Interviewer: A tryptophan on a strand of the target, with isoleucines nearby, gives this site a greasy patch. The protein is a regulator of nucleoside diphosphate kinase from Sporomusaceae, and the binder is a nanobody.

The target sequence is: MRKITMKGLIRVSKTIFITSSDKEKLLKMIGLEKEFHVGDKDYLQNLGRELEQAVVVQPEEIPGDVITMRSQAVLQDLDNDEQMTWTLVYPAEADLAENKISVLAPVGTAMLGYRVGDVVNWEIPSGLIRLQVKEILFQPEASGNFEL

The starting nanobody is: EVQLVESGGGLVQPGGSLRLSCAASGRSFSDYSMAWFRQAPGQEREFVAGISHDGDSTLYADSVRGRFTNSRDNSKNTLYLQMNSLRAEDTAVYYCAAVNFLLLGDYRVEGLYQYWGQGTLVTVSS

Folding the sequences together gives this model.
Amino acid sequence: MRKITMKGLIRVSKTIFITSSDKEKLLKMIGLEKEFHVGDKDYLQNLGRELEQAVVVQPEEIPGDVITMRSQAVLQDLDNDEQMTWTLVYPAEADLAENKISVLAPVGTAMLGYRVGDVVNWEIPSGLIRLQVKEILFQPEASGNFEL
Amino acid sequence: EVQLVESGGGLVQPGGSLRLSCAASGRSFSDYSMAWFRQAPGQEREFVAGISHDGDSTLYADSVRGRFTNSRDNSKNTLYLQMNSLRAEDTAVYYCAAVNFLLLGDYRVEGLYQYWGQGTLVTVSS
């Protein structure tokens, strides 16, 4: 019996808008995290590929409806209508009690670059999870905070 | 909701062995990545060992690599830590922790874990 492991391959390829600073930082972290990450690493490889193809822009050029680093977004589970509010952060800032999700966690790699309305799917042992980006509550670039 | 209860701690001589268990209650144990952390008196809690939700991959702190074995039995909702060649510096309260694997990036970061057990004391003393 094959175990079901989420790969990020269920999601459609996305276009990431990103600053050069964030791109370089994330690519370095992905390389380092692969050596310490336990389990299936396909989602990290997928994010790395997406970052290599990302549109590098100035912060003010990032669309306002895109999840970026340190964005706070509302996601909705489409199967049970539960909502969760998460802030996408770098790994050292992650803290689930404060709803801060590491960009290098499986769900975090999917969130980066997703836009309002986008849906991501995961197959997990307990079933299928479908999450839709409902709203971005805070995006640093839209608030004028360009030095994150 | 997941509840975690550790057991198997106790007093052991240096060079000895202990096996810790962490019993999980609740549904969907196989959705969760698991880890062991420990805290010695006066010190911050530190990572000991992590294991993927399916049990196929493990990660160890350098101080315990080769001596400790982390394993799980998803049919029994139980996580195990086999501790061999124990040393005085292994004396600590040992905690198991769990988080949905979709939310975990770095097993070593304690702030990423949703659920924690109460801890079990391991004392290594002559």

How do they meet?

Designer: All structures and binding outcomes here are predictions from a modelled interface, not measurements. Numbering runs sequentially along each chain, not by an antibody scheme. That tryptophan is the target's Trp122. The binder's CDR3 lays Leu102 against it and Ile124, and reaches across to the target's Ala94 and Leu96. CDR1 meets the target's Pro125 and Ser126, while CDR2 touches Pro125 and Val38.

Interviewer: What happens with the binder's Asp31 to Lys, together with Asp106 to Arg?

Designer: Predicted affinity is far lower. Asp31, in CDR1, hydrogen-bonds to the target's Ser126, including its backbone, while Asp106 in CDR3 has no steady partner. The mutant cannot be placed reliably on the target. Lysine cannot accept hydrogen bonds as aspartate does, but with two charges reversed together, neither change can be singled out.

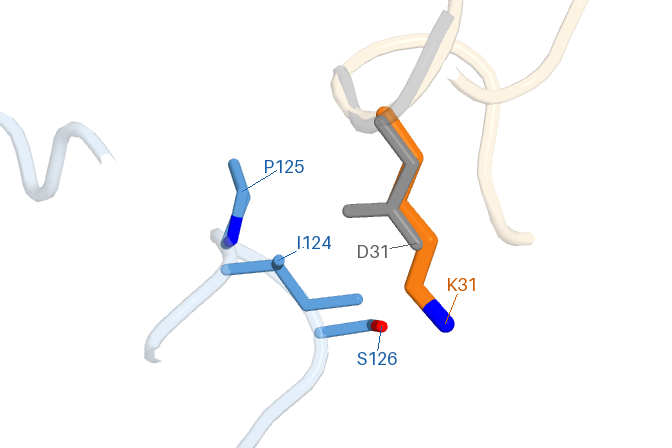
Asp31 to Lys, overlaid on the earlier pose near Ile124, Pro125 and Ser126, with the old side chain gray, the new one orange and target residues blue. In every panel, a dashed line is a polar contact in that particular model; only those that persist from model to model count as bonds in the text.

Interviewer: And Asp31 to Ser alone?

Designer: This is predicted to impair binding. Serine holds no steady contact, and the binder's Ser30 and His53 also leave the target's Pro125, while Leu102 leaves Ile124. I infer that aspartate's reach and hydrogen bonding steady this whole edge.

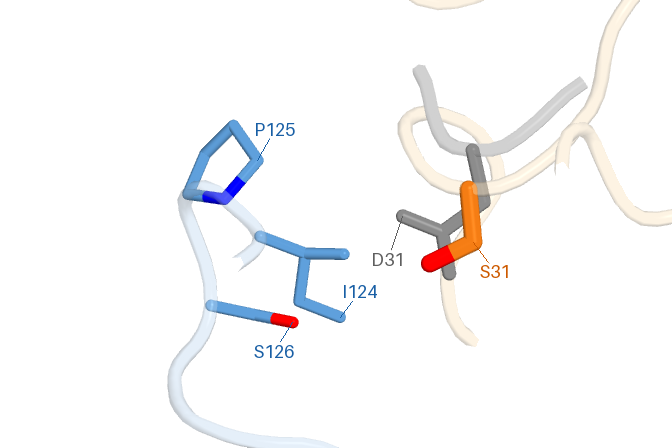
Asp31 to Ser beside the target's Ile124, Pro125 and Ser126.

Interviewer: What about Leu104 to Met with Gly111 to Ala, both in CDR3?

Designer: The modelled interaction is about as strong as before. Methionine, like leucine, only grazes the target's Ala105 and Pro106. Ala111 keeps the backbone hydrogen bond to the target's Leu96 and adds contact with Asp95, and the binder's Leu103 picks up Ile101. These additions bring no net gain, so the starting nanobody remains the best design so far.

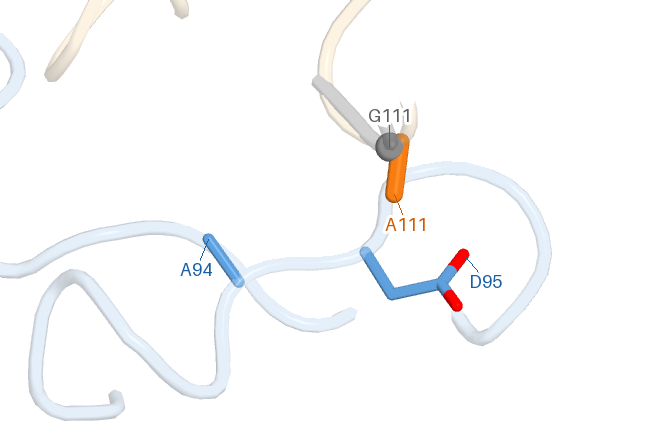
Gly111 to Ala beside the target's Ala94 and Asp95.

Interviewer: How does Arg108 to Gly fare?

Designer: The calculation is indifferent to it. This CDR3 arginine rests against the target's Phe36, and glycine gives that up. The contact apparently contributes little in this pose.

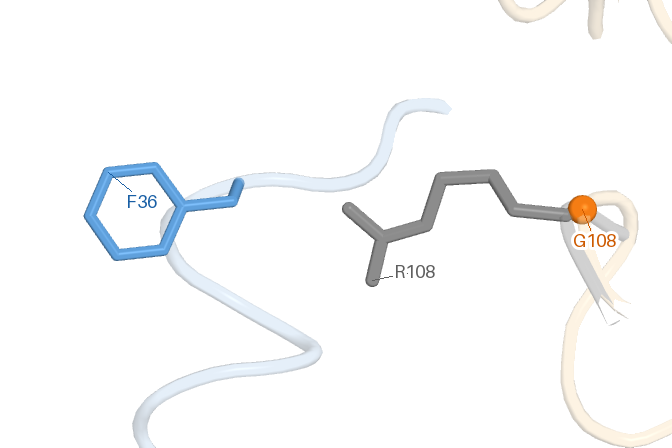
Arg108 to Gly near the target's Phe36.

Interviewer: And Thr58 to Ala, in CDR2?

Designer: Predicted affinity hardly moves. Threonine only brushes the target's Val38, and alanine has no steady contact, so there seems little to lose.

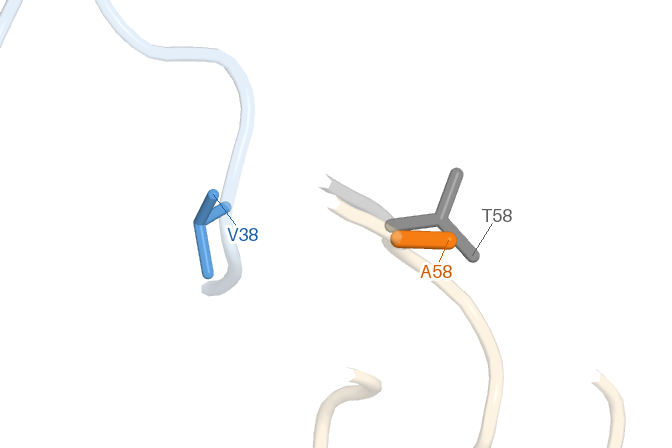
Thr58 to Ala near the target's Val38.

Interviewer: What does His53 to Tyr do?

Designer: It leaves predicted binding much the same. Either ring at this CDR2 position lies against the target's Pro125, and tyrosine also reaches Lys7. Aromatic rings commonly pair with proline, which may explain why both serve. Histidine stays.

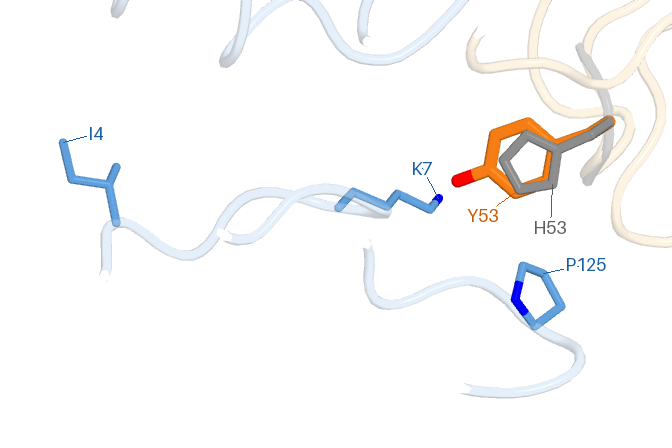
His53 to Tyr with the target's Ile4, Lys7 and Pro125.

Interviewer: How about Leu59 to Met?

Designer: The modelled interaction gets stronger. Leucine at this CDR2 position touches the target's Val38, whereas methionine lies against Glu35 and Phe36, and the pose shifts. The binder's Phe47 now meets Phe36, Arg65 forms a salt bridge with Glu35, and Tyr107 makes a backbone hydrogen bond with Phe36. Ser57 loses its hold on the target's Val38 and Gly39. The flexible, unbranched side chain may let the binder settle better against this loop. This mutant becomes the best design so far.

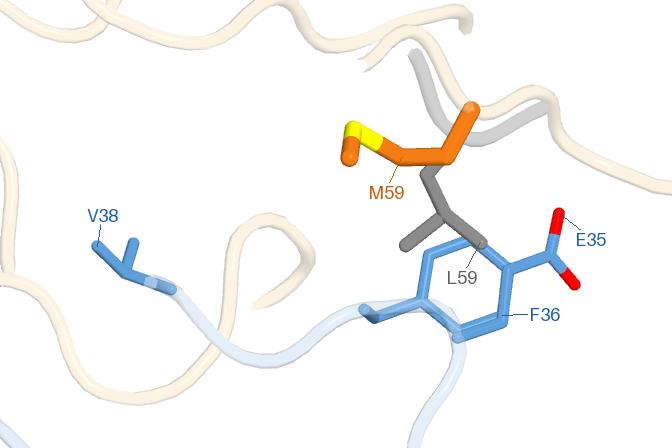
Leu59 to Met with the target's Glu35, Phe36 and Val38.

Interviewer: On that background, what of Phe101 to Leu with Gly105 to Leu?

Designer: The pair is strongly disfavored by the calculation. In CDR3, Phe101 leans on the target's Ile124, and Gly105 hydrogen-bonds through its backbone to His37. No dependable pose emerges for the mutant. Losing the ring could matter, as could crowding where glycine sat, but this mutant cannot separate them.

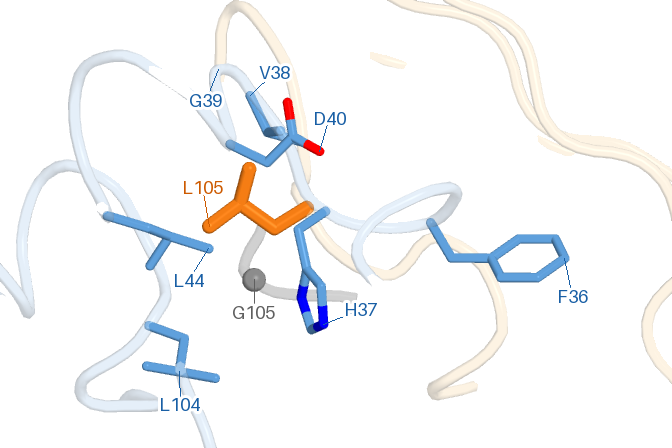
Gly105 to Leu, overlaid on the earlier pose, with the target's Phe36 through Asp40, Leu44 and Leu104.

Interviewer: And Asn100 to His?

Designer: Predicted affinity is essentially unchanged. This CDR3 asparagine has no steady partner, and histidine just skims the target's Ile124 and Ile129. The binder's Asp31 meanwhile loses its close fit against Ile124 and Ser126. Asparagine is retained.

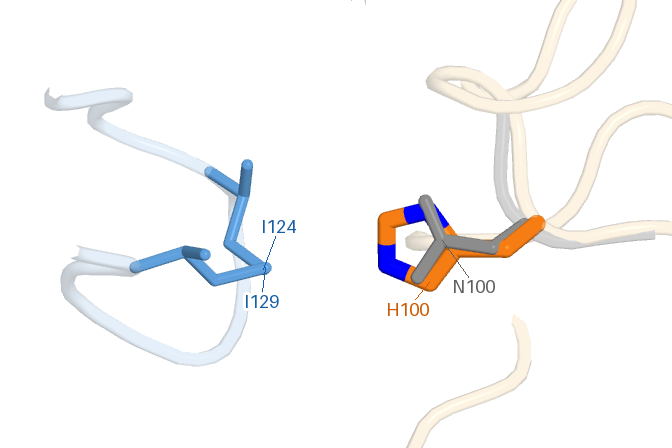
Asn100 to His near the target's Ile124 and Ile129.

Interviewer: What comes of the binder's Leu104 to Phe?

Designer: The modelled interaction gets much weaker. In the current pose, leucine sits against the target's Val38. Phenylalanine loses that and only grazes Ala105 and Pro106. The binder's Asp31 also loosens against Ile124 and Ser126, and Phe47 leaves the target's Phe36. Since flexible methionine is tolerated in the earlier paired mutant, I suspect the rigid ring fits poorly and disturbs the wider interface.

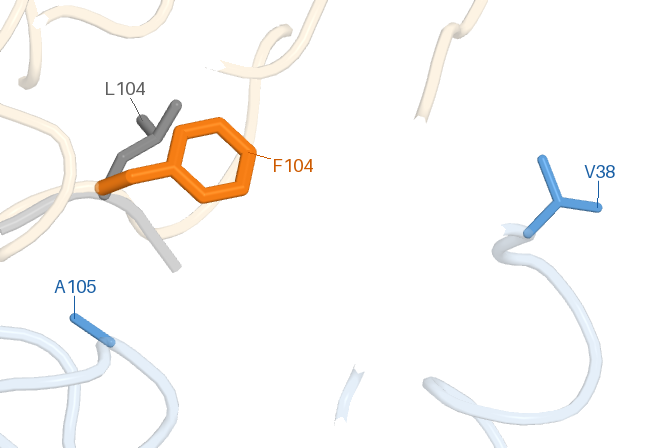
Leu104 to Phe with the target's Val38 and Ala105.

Interviewer: What about Leu112 to Ile?

Designer: That is predicted to improve binding. Leucine at this CDR3 position touches the target's Ala94, while isoleucine touches both Ala94 and Leu96. The binder's Val109 also comes against Ala94, though Asp31 fits less closely against Ser126. The two side chains are the same size, so branching nearer the backbone probably suits this nonpolar surface. Ile112 joins Met59 in the best design so far.

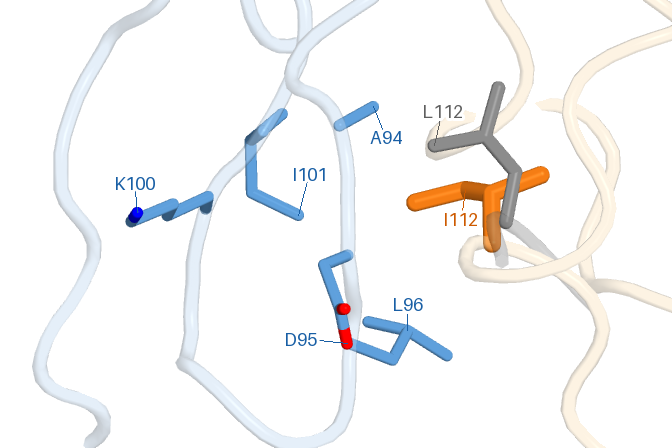
Leu112 to Ile with the target's Ala94, Asp95, Leu96, Lys100 and Ile101.

Interviewer: And Leu103 to Pro?

Designer: Predicted affinity is much lower. This CDR3 leucine nestles against the target's Trp86 and Leu96, and with proline the binder finds no trustworthy placement. Proline shortens the nonpolar reach and constrains the backbone right beside Leu102, which hydrogen-bonds to the target's Val107. Either effect could be responsible.

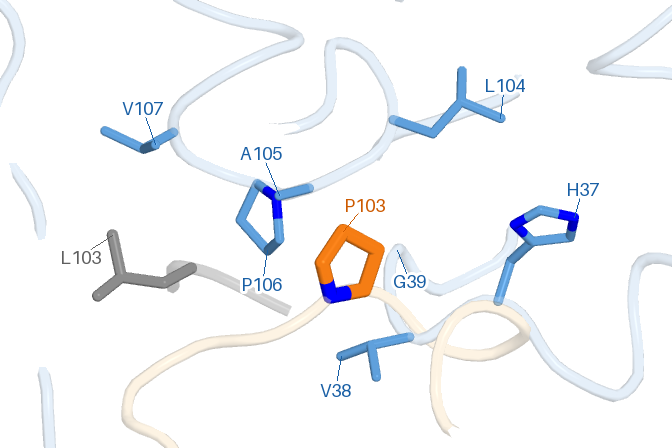
Leu103 to Pro, overlaid on the earlier pose, with the target's His37 through Gly39 and Leu104 through Val107.

Interviewer: How does Ser57 to Asp with Gly111 to Lys turn out?

Designer: Together they are favored by the calculation. Position 57 in CDR2 has no steady contact before or after. Lys111 keeps the backbone hydrogen bond to the target's Leu96, lies along Asp95 and forms a salt bridge with it. Elsewhere, the binder's Met59 and Arg65 lose Glu35, and Phe47 loses Phe36. The new charge pair is a plausible explanation, especially as alanine there brings no gain in its paired mutant, but neither change is tested alone. Both enter the best design so far.

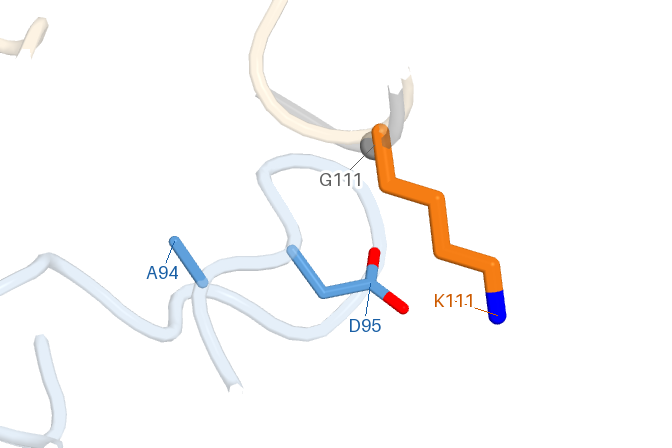
Gly111 to Lys beside the target's Ala94 and Asp95.

Interviewer: What does Gly105 to Ala do?

Designer: The calculation shows no real preference. The binder's glycine lightly touches the target's Ser102, Leu104 and Ala105, and alanine sits more firmly against the latter two. A methyl group evidently fits, though that says little about leucine. Glycine is kept.

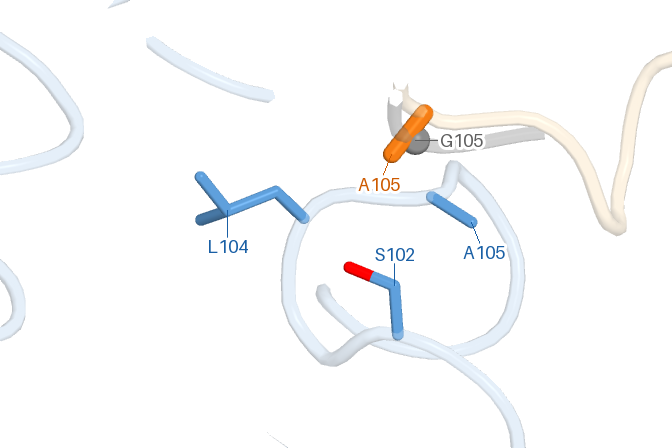
Gly105 to Ala with the target's Ser102, Leu104 and Ala105.

Interviewer: And Leu102 to Arg?

Designer: The modelled interaction gets weaker. Arginine keeps the backbone hydrogen bond to the target's Val107 and the contacts with Trp122 and Ile124, and even lies against Val107. However, the binder's Ser30 leaves Pro125, and Asp31 loses its hydrogen bond to the backbone of Ser126. A long, charged side chain probably suits this greasy patch poorly and unsettles CDR1 nearby. Leucine stays.

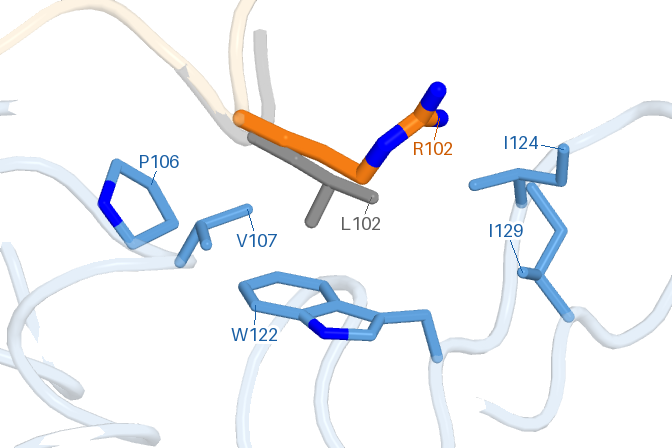
Leu102 to Arg with the target's Pro106, Val107, Trp122, Ile124 and Ile129.

Interviewer: What about Asn100 to His on the current background?

Designer: Again, predicted binding stays about level. Histidine makes the same glancing approach to the target's Ile124 and Ile129, where asparagine has no steady contact. It is not carried forward.

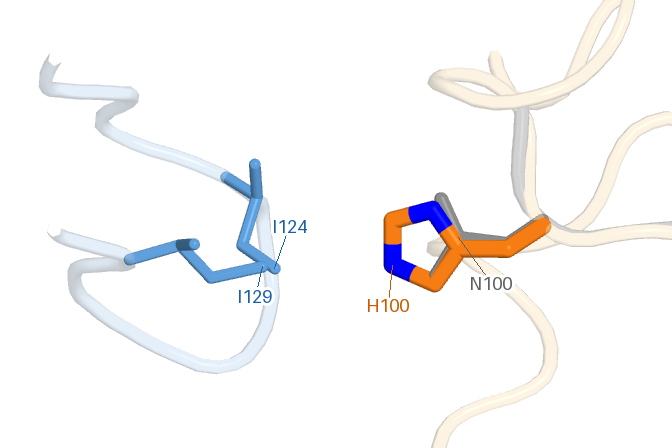
Asn100 to His beside the target's Ile124 and Ile129.

Interviewer: Which design is best overall?

Designer: The one with Ser57 to Asp, Leu59 to Met, Gly111 to Lys and Leu112 to Ile. Its predicted affinity is far higher than the starting nanobody's, and its interface is modelled with confidence.

Its sequence is: EVQLVESGGGLVQPGGSLRLSCAASGRSFSDYSMAWFRQAPGQEREFVAGISHDGDDTMYADSVRGRFTNSRDNSKNTLYLQMNSLRAEDTAVYYCAAVNFLLLGDYRVEKIYQYWGQGTLVTVSS

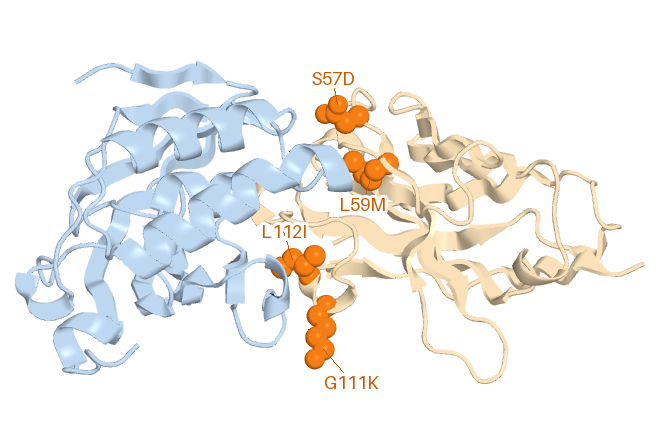
The whole final complex, with the target pale blue, the binder pale orange and side chains that differ from the start as orange spheres.

Interviewer: What does this target want from a binder?

Designer: The predictions favor a nonpolar CDR3 core. Phe101 meets the target's Pro106 and Ile124, Leu102 covers Trp122 and Ile124 while its backbone bonds to Val107, and Leu103 meets Trp86. At one edge they favor Asp31, hydrogen-bonded to the target's Ser126. At the other they favor isoleucine at 112 against the target's Leu96, and lysine at 111 facing Asp95, though lysine's gain is seen only alongside Asp57. Methionine is preferred over leucine at 59, where it ends up against the target's His37.

The calculation disfavors serine at the binder's position 31, arginine at 102, proline at 103 and phenylalanine at 104. It also strongly disfavors the paired charge reversals at 31 and 106, and paired leucines at 101 and 105. Added contacts at 53, 100 or 105 bring no predicted gain, so side chains that match the local shape and chemistry seem to matter more than simply touching more of the target.